# Tuning a nanobody against an EfeO-type cupredoxin-like domain

The target is an EfeO-type cupredoxin-like domain-containing protein from Rhodospirillales.

Target sequence: MIRLSGAVMAAAVLSLSLSALPARAEEPTAVELTIKDHKFTPAEIHVPAGKPTVITIHNQDTTAEEFDSSALKVEKVVAGGGTGTVRLRPLGAGKYPFSGEYHADTAKGVVIAE

Starting nanobody, numbered sequentially along the chain: QVQLVESGGGLVQTGGSLRLSCAASGRTSSIYAMGWFRQAPGKEREFVSSIKLRKGWTFYANSVKGRFTISRDNAKNTVYLQMNSLKAEDTAVYYCAAGVQRGGDAYYEDEFDYWGQGTQVTVSS

A model of the two together, with the target as the first chain:
Amino acid sequence: MIRLSGAVMAAAVLSLSLSALPARAEEPTAVELTIKDHKFTPAEIHVPAGKPTVITIHNQDTTAEEFDSSALKVEKVVAGGGTGTVRLRPLGAGKYPFSGEYHADTAKGVVIAE
Amino acid sequence: QVQLVESGGGLVQTGGSLRLSCAASGRTSSIYAMGWFRQAPGKEREFVSSIKLRKGWTFYANSVKGRFTISRDNAKNTVYLQMNSLKAEDTAVYYCAAGVQRGGDAYYEDEFDYWGQGTQVTVSS
Repeated sequence: MIRLSGAVMAAAVLSLSLSALPARAEEPTAVELTIKDHKFTPAEIHVPAGKPTVITIHNQDTTAEEFDSSALKVEKVVAGGGTGTVRLRPLGAGKYPFSGEYHADTAKGVVIAE
Repeated sequence: QVQLVESGGGLVQTGGSLRLSCAASGRTSSIYAMGWFRQAPGKEREFVSSIKLRKGWTFYANSVKGRFTISRDNAKNTVYLQMNSLKAEDTAVYYCAAGVQRGGDAYYEDEFDYWGQGTQVTVSS
């Protein structure tokens, strides 16, 4: 009588590196926005009022564009072929127009917080 | 490198007023926004007010809206916080902050790259 039989070790490495959620667990509304042919798509963005928003802007044109809005109090230049981010505070209910400063006659849109 | 120097803090009675100043020096041409945060003992630092220097757009926490006014003097690289109708809950260390990032609201703490050392505001009855 010399040895115990070896157990098959199925080591499930439990990677429970789940961080505790922050006490302020409000995630921003994520929005994707595309610039192509000097136009924003979608032109109408619906977000919940009272919740932060992050807009990711993908510029598919070869020239720069500026996301610009007095209503949102934001300006952001996005290089041709580049990606930019606009981070919005929680908005009150309402309509917040925006434009492409460099092509304002075609690049138009609105954020609708409701 | 940007340096921020706050002044104007002190002791004031409830209902009183104070005016805080924050002067920026160094590479000030890169500053897009300046603002104020505050921290009371045992609490998280919280947003108070900010201003984007190019267009003069202002932002206020709901708790100070209508009582506090932020303004700028771009020629002096200075912002001011006029604090009226002060309450006991306004007691805190007030920090000036400056950011160089565009595309945000100058509202979130991580949008500010440079910080002053703080000035104490104490509101007593």

Every structure here, and every gain, loss or lack of change, is computed rather than measured.

## CDR2 around the target's Lys73

Problem: The binder's Trp57 lies against the target's Ser70, Lys73, Val74 and Glu75. What would you expect Trp57Asp to do to binding strength?

Solution: Probably weaken it greatly. No reliable binding pose emerges. A small acid likely cannot replace the broad ring, and may repel the target's Glu75.

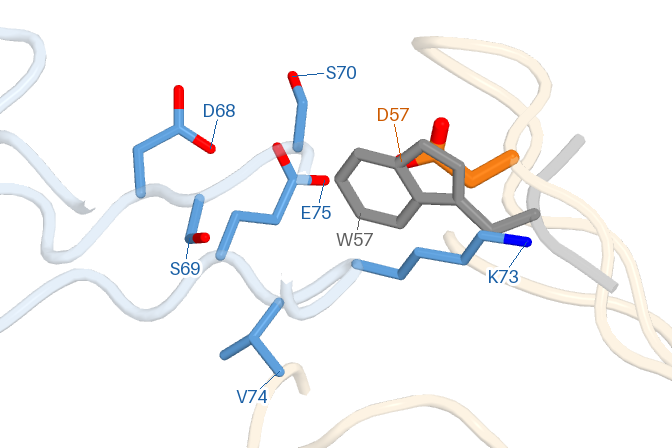
Trp57Asp near the target's Ser70, Lys73, Val74 and Glu75, with the old side chain gray, the new one orange and target residues blue. Each close-up shows one of several predicted models, with close polar atoms joined by dashes; the description keeps to bonds found in a majority of the models.

Problem: How would Trp57Tyr, on that same four-residue patch, affect complex formation?

Solution: It is predicted to be disfavoured. Tyrosine keeps three of those partners but loses the target's Glu75, as does the binder's Arg102. Despite new salt bridges elsewhere, the smaller ring seems to cover too little.

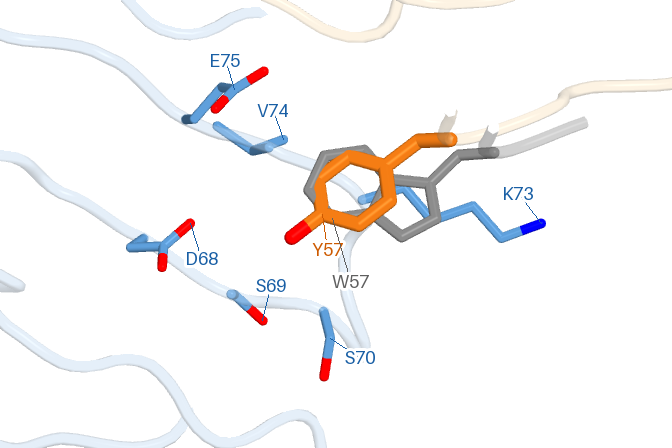
Trp57Tyr beside the target's Ser70, Lys73, Val74 and Glu75.

Problem: The binder's Lys52 hydrogen-bonds to the backbone of the target's Lys73. Could Lys52Pro cost the binder some grip?

Solution: Yes, the predicted grip loosens sharply, leaving no trustworthy pose. Proline cannot donate that bond and may distort the loop.

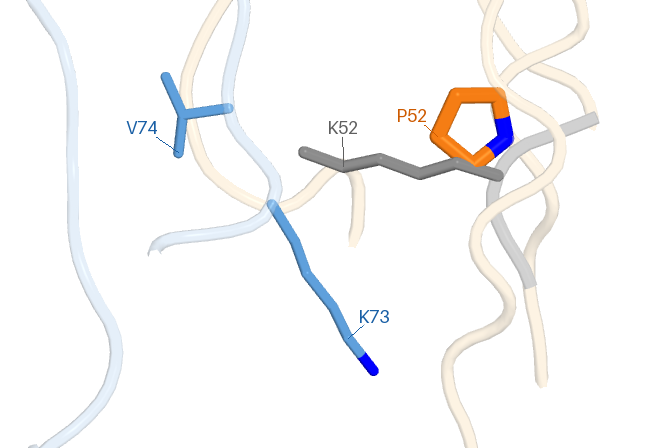
Lys52Pro near the target's Lys73 and Val74.

Problem: The binder's Phe59 rests against the target's Lys73 and Arg89. What should Phe59Lys do to binding?

Solution: Probably weaken it severely. The binder finds no convincing placement. An aromatic ring suits those long, positive side chains, whereas lysine likely repels them.

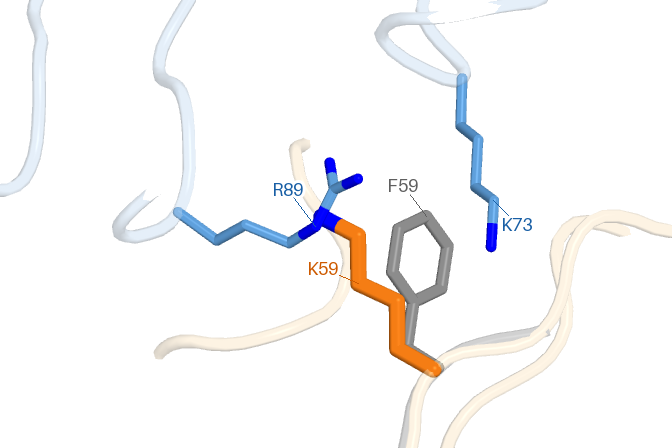
Phe59Lys, laid onto the earlier design's pose, with the target's Lys73 and Arg89.

## CDR3 at the target's Arg87 and Arg89

Problem: The binder's Tyr108 leans on the target's Arg87 and Arg89 and hydrogen-bonds to its Leu88 backbone. What is your forecast for the complex with Tyr108Leu?

Solution: It is predicted to form less readily. Leucine makes no lasting contact, and the binder's Asp105 loses its backbone bond to the target's Arg87. The ring and hydroxyl may help seat this loop.

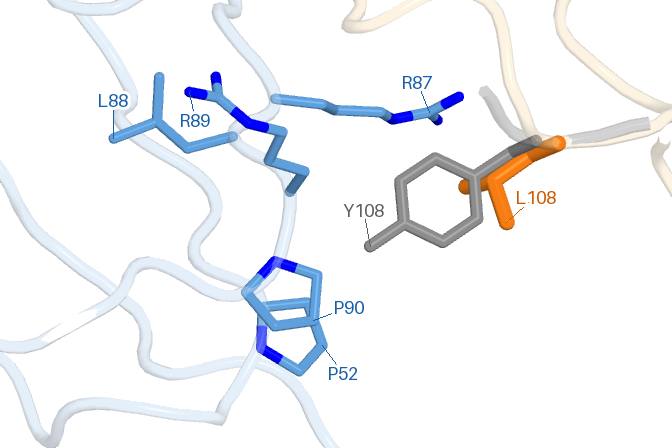
Tyr108Leu near the target's Arg87, Leu88 and Arg89.

Problem: Could Tyr108Asp, beside the same two target arginines, loosen the hold?

Solution: Yes, the modelled hold loosens. Aspartate finds no stable partner and the pose shifts. The binder's Phe59, Arg102 and Gly103 lose contacts, though its Lys55 gains one. Opposite charge apparently cannot replace tyrosine's reach.

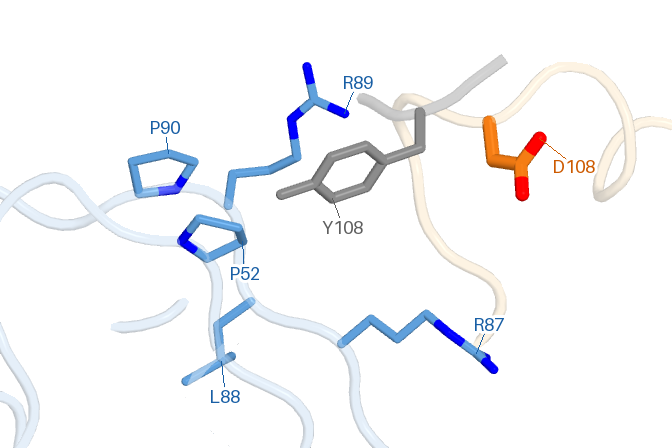
Tyr108Asp near the target's Arg87, Leu88 and Arg89.

## Around the target's Glu75

Problem: The binder's Lys55 forms a salt bridge with the target's Glu75. What would Lys55Arg do to binding, if anything?

Solution: Probably strengthen it, and this variant becomes the current lead. Arginine bridges the target's Asp68 and Glu75 and hydrogen-bonds to its Ser70. Its forked tip likely serves several partners better than lysine's single amine.

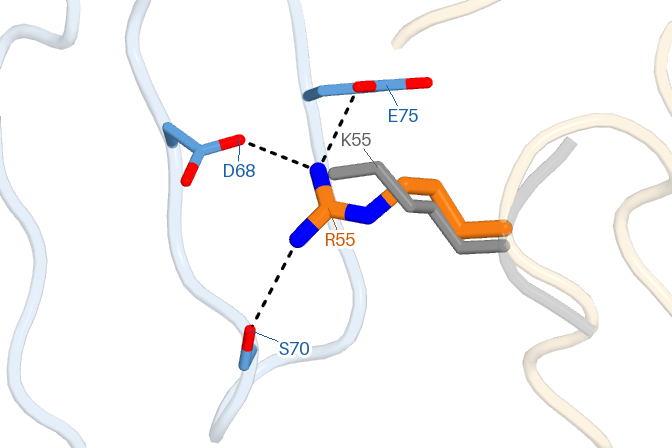
Lys55Arg with the target's Asp68, Ser70 and Glu75.

Problem: In the current lead, Arg102 forms salt bridges with the target's Glu66 and Glu75, also resting against the latter. How would Arg102Gln affect complex formation?

Solution: It is predicted to be favoured, so this swap joins Lys55Arg in the current lead. Glutamine nestles against the target's Glu75 and Lys76 and hydrogen-bonds to its Val77 backbone, while the binder's Glu111 gains a salt bridge to the target's Arg87. A neutral amide may sit more comfortably beside that lysine.

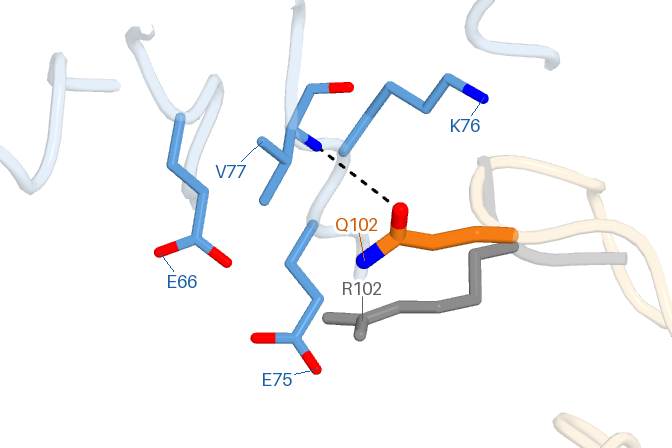
Arg102Gln with the target's Glu66, Glu75, Lys76 and Val77.

## CDR3 near the target's Pro52

Problem: In the current lead, Tyr108 now rests on the target's Pro52. Could Tyr108Leu cost any grip here?

Solution: No, the predicted grip stays about the same, and the lead keeps tyrosine. Leucine again has no lasting contact, but tyrosine seems to contribute less in this design. A swap's effect can depend on the surrounding sequence.

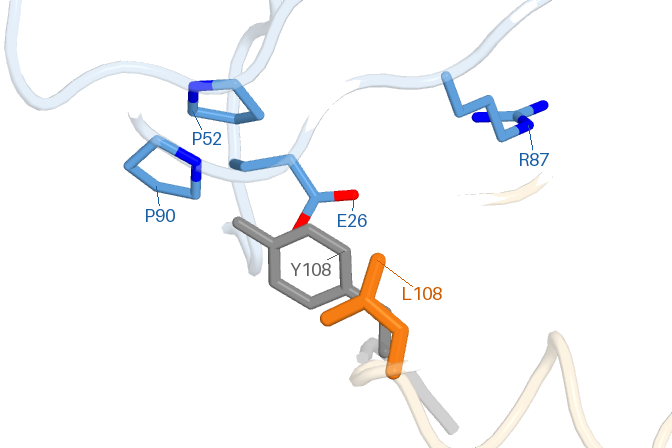
Tyr108Leu near the target's Glu26, Pro52, Arg87 and Pro90.

## CDR2 at the target's Lys73 backbone

Problem: The binder's Lys52 still hydrogen-bonds to the target's Lys73 backbone. What do you expect from Lys52Glu?

Solution: Probably much weaker binding. Glutamate loses that bond and puts negative charge near the target's Glu75. The binder's Gly103 also loses its backbone bond, though Gln102 and Tyr108 each gain a hydrogen bond. Both replacements at 52 suggest a positive donor belongs here.

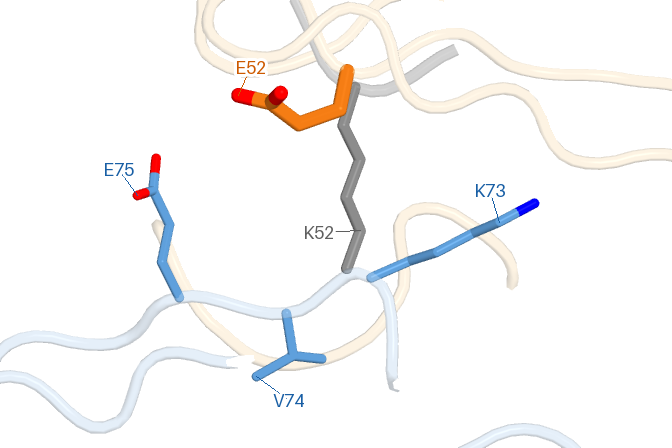
Lys52Glu near the target's Lys73, Val74 and Glu75.

## The CDR3 backbone

Problem: The binder's Gly103 makes a backbone-to-backbone hydrogen bond with the target's Arg87. How would the complex fare with Gly103Ser?

Solution: Its formation is predicted to be disfavoured. The bond survives, so the contacts do not explain the loss. The loop may need glycine's flexibility or small size.

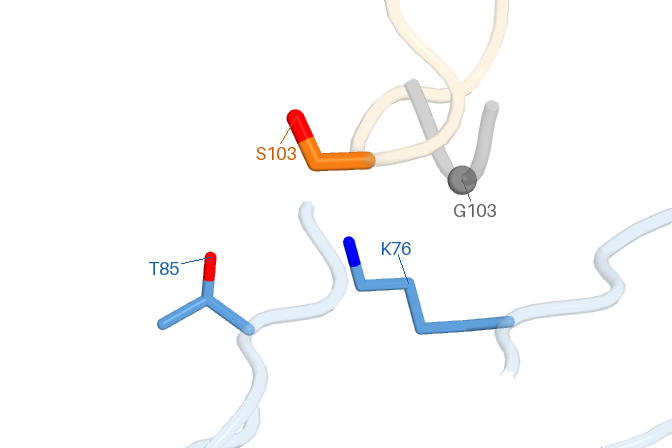
Gly103Ser, with the old binder laid onto the new pose, near the target's Lys76 and Thr85.

Problem: The binder's Asp105 lies along the target's Arg87, Leu88 and Arg89. Could Asp105Gly weaken the grip?

Solution: No, the computed grip is roughly unchanged, and the lead keeps aspartate. Glycine makes a backbone bond with the target's Arg87, perhaps offsetting the lost packing and the loss of the binder's Glu111 salt bridge.

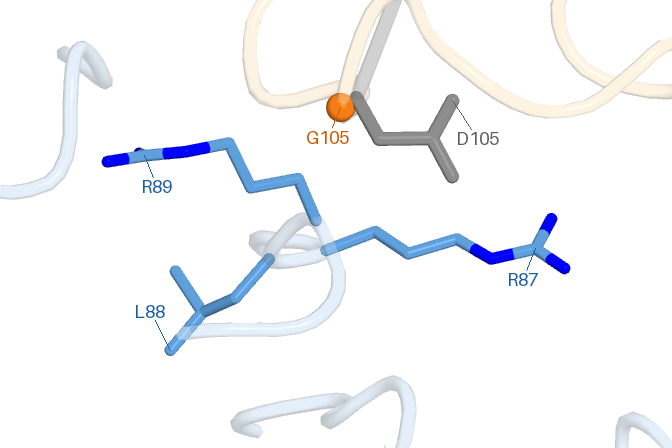
Asp105Gly with the target's Arg87, Leu88 and Arg89.

Problem: What would Gly103Ala do to binding, given glycine's backbone bond to the target's Arg87?

Solution: Probably weaken it. The bond again persists, and the binder's Tyr108 even gains one to the target's Leu88 backbone. The contacts offer no explanation, but even a methyl group seems unwelcome.

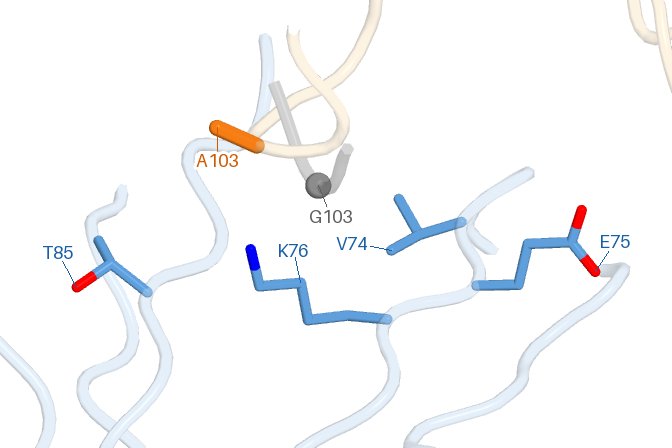
Gly103Ala near the target's Val74, Glu75, Lys76 and Thr85.

## Both loops along the target's Lys73 to Val77

Problem: The binder's Thr58 uses its backbone to hydrogen-bond with the target's Lys73. How would Thr58Asn affect complex formation?

Solution: It is predicted to be essentially unaffected, and threonine stays. Asparagine keeps the bond, presumably because the main chain supplies it.

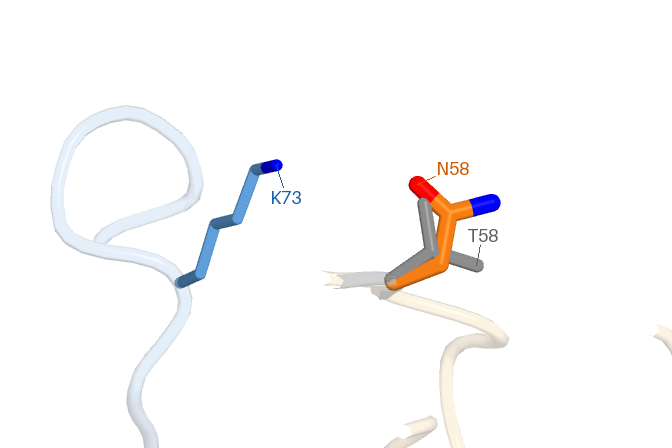
Thr58Asn beside the target's Lys73.

Problem: The binder's Gln102 contacts the target's Glu75, Lys76 and Val77 backbone. Could Gln102Ala cost some grip?

Solution: Yes, the predicted grip loosens greatly. Alanine only grazes the target's Lys76. Glutamine's advantage over arginine therefore likely involves its own packing and hydrogen bond, beyond simply removing a charge.

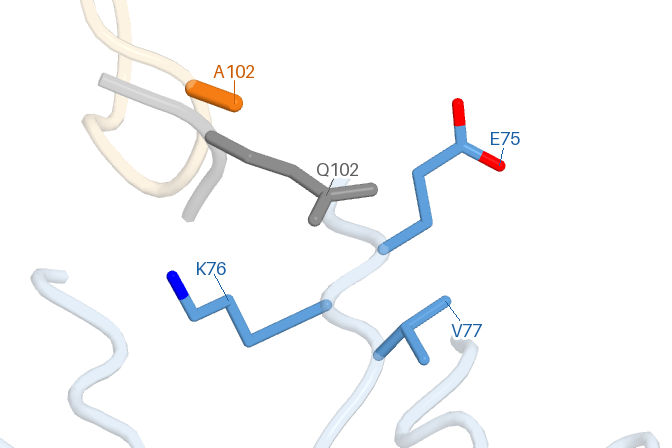
Gln102Ala with the target's Glu75, Lys76 and Val77.

Problem: The binder's Arg55 engages the target's Asp68, Ser70 and Glu75. What would Arg55Thr do to binding?

Solution: Probably weaken it drastically. Threonine merely brushes the target's Glu75, and the binder's Trp57 loses contact with that residue. Length and positive charge both appear to matter.

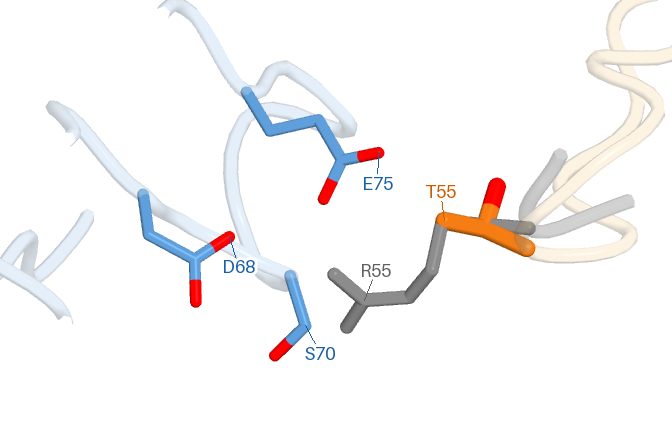
Arg55Thr with the target's Asp68, Ser70 and Glu75.

## What this target wants

The best design carries Lys55Arg + Arg102Gln. It is predicted to bind far better than the starting nanobody, with a confidently modelled interface.

Its sequence: QVQLVESGGGLVQTGGSLRLSCAASGRTSSIYAMGWFRQAPGKEREFVSSIKLRRGWTFYANSVKGRFTISRDNAKNTVYLQMNSLKAEDTAVYYCAAGVQQGGDAYYEDEFDYWGQGTQVTVSS

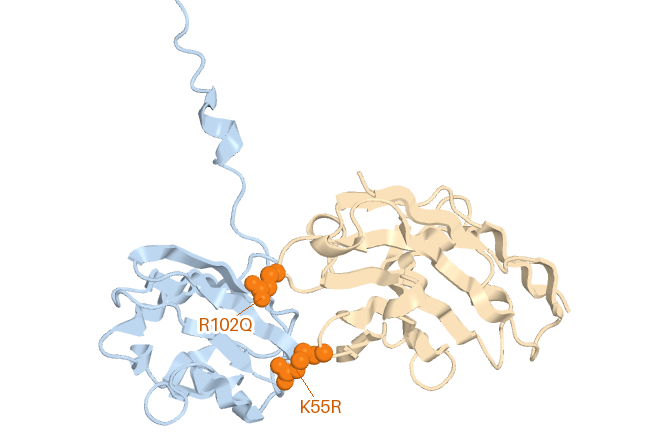
The whole final complex, target pale blue and binder pale orange, with side chains that differ from the start as orange spheres.

In CDR2, the predictions favor positive residues: Lys52 for the target's Lys73 backbone, and Arg55 for its Asp68 and Glu75, alongside the binder's untested Arg54. They also favor aromatics, with Trp57 covering the target's Ser70 and Lys73 to Glu75, and Phe59 against its Lys73 and Arg89.

In CDR3, they favor a neutral amide at 102, reaching the target's Val77 backbone, and glycine at 103. The binder's Tyr107 contacts the target's Arg89, and its Asp110 and Glu111 pair with the target's Arg87, though none of the three was varied. Binder positions 58 and 105 each tolerate the swap tried, while the need for Tyr108 depends on context.

The predictions argue against acids at binder positions 52 and 57, proline at 52, lysine at 59, smaller residues at 55 or 57, alanine at 102, and even a small side chain at 103.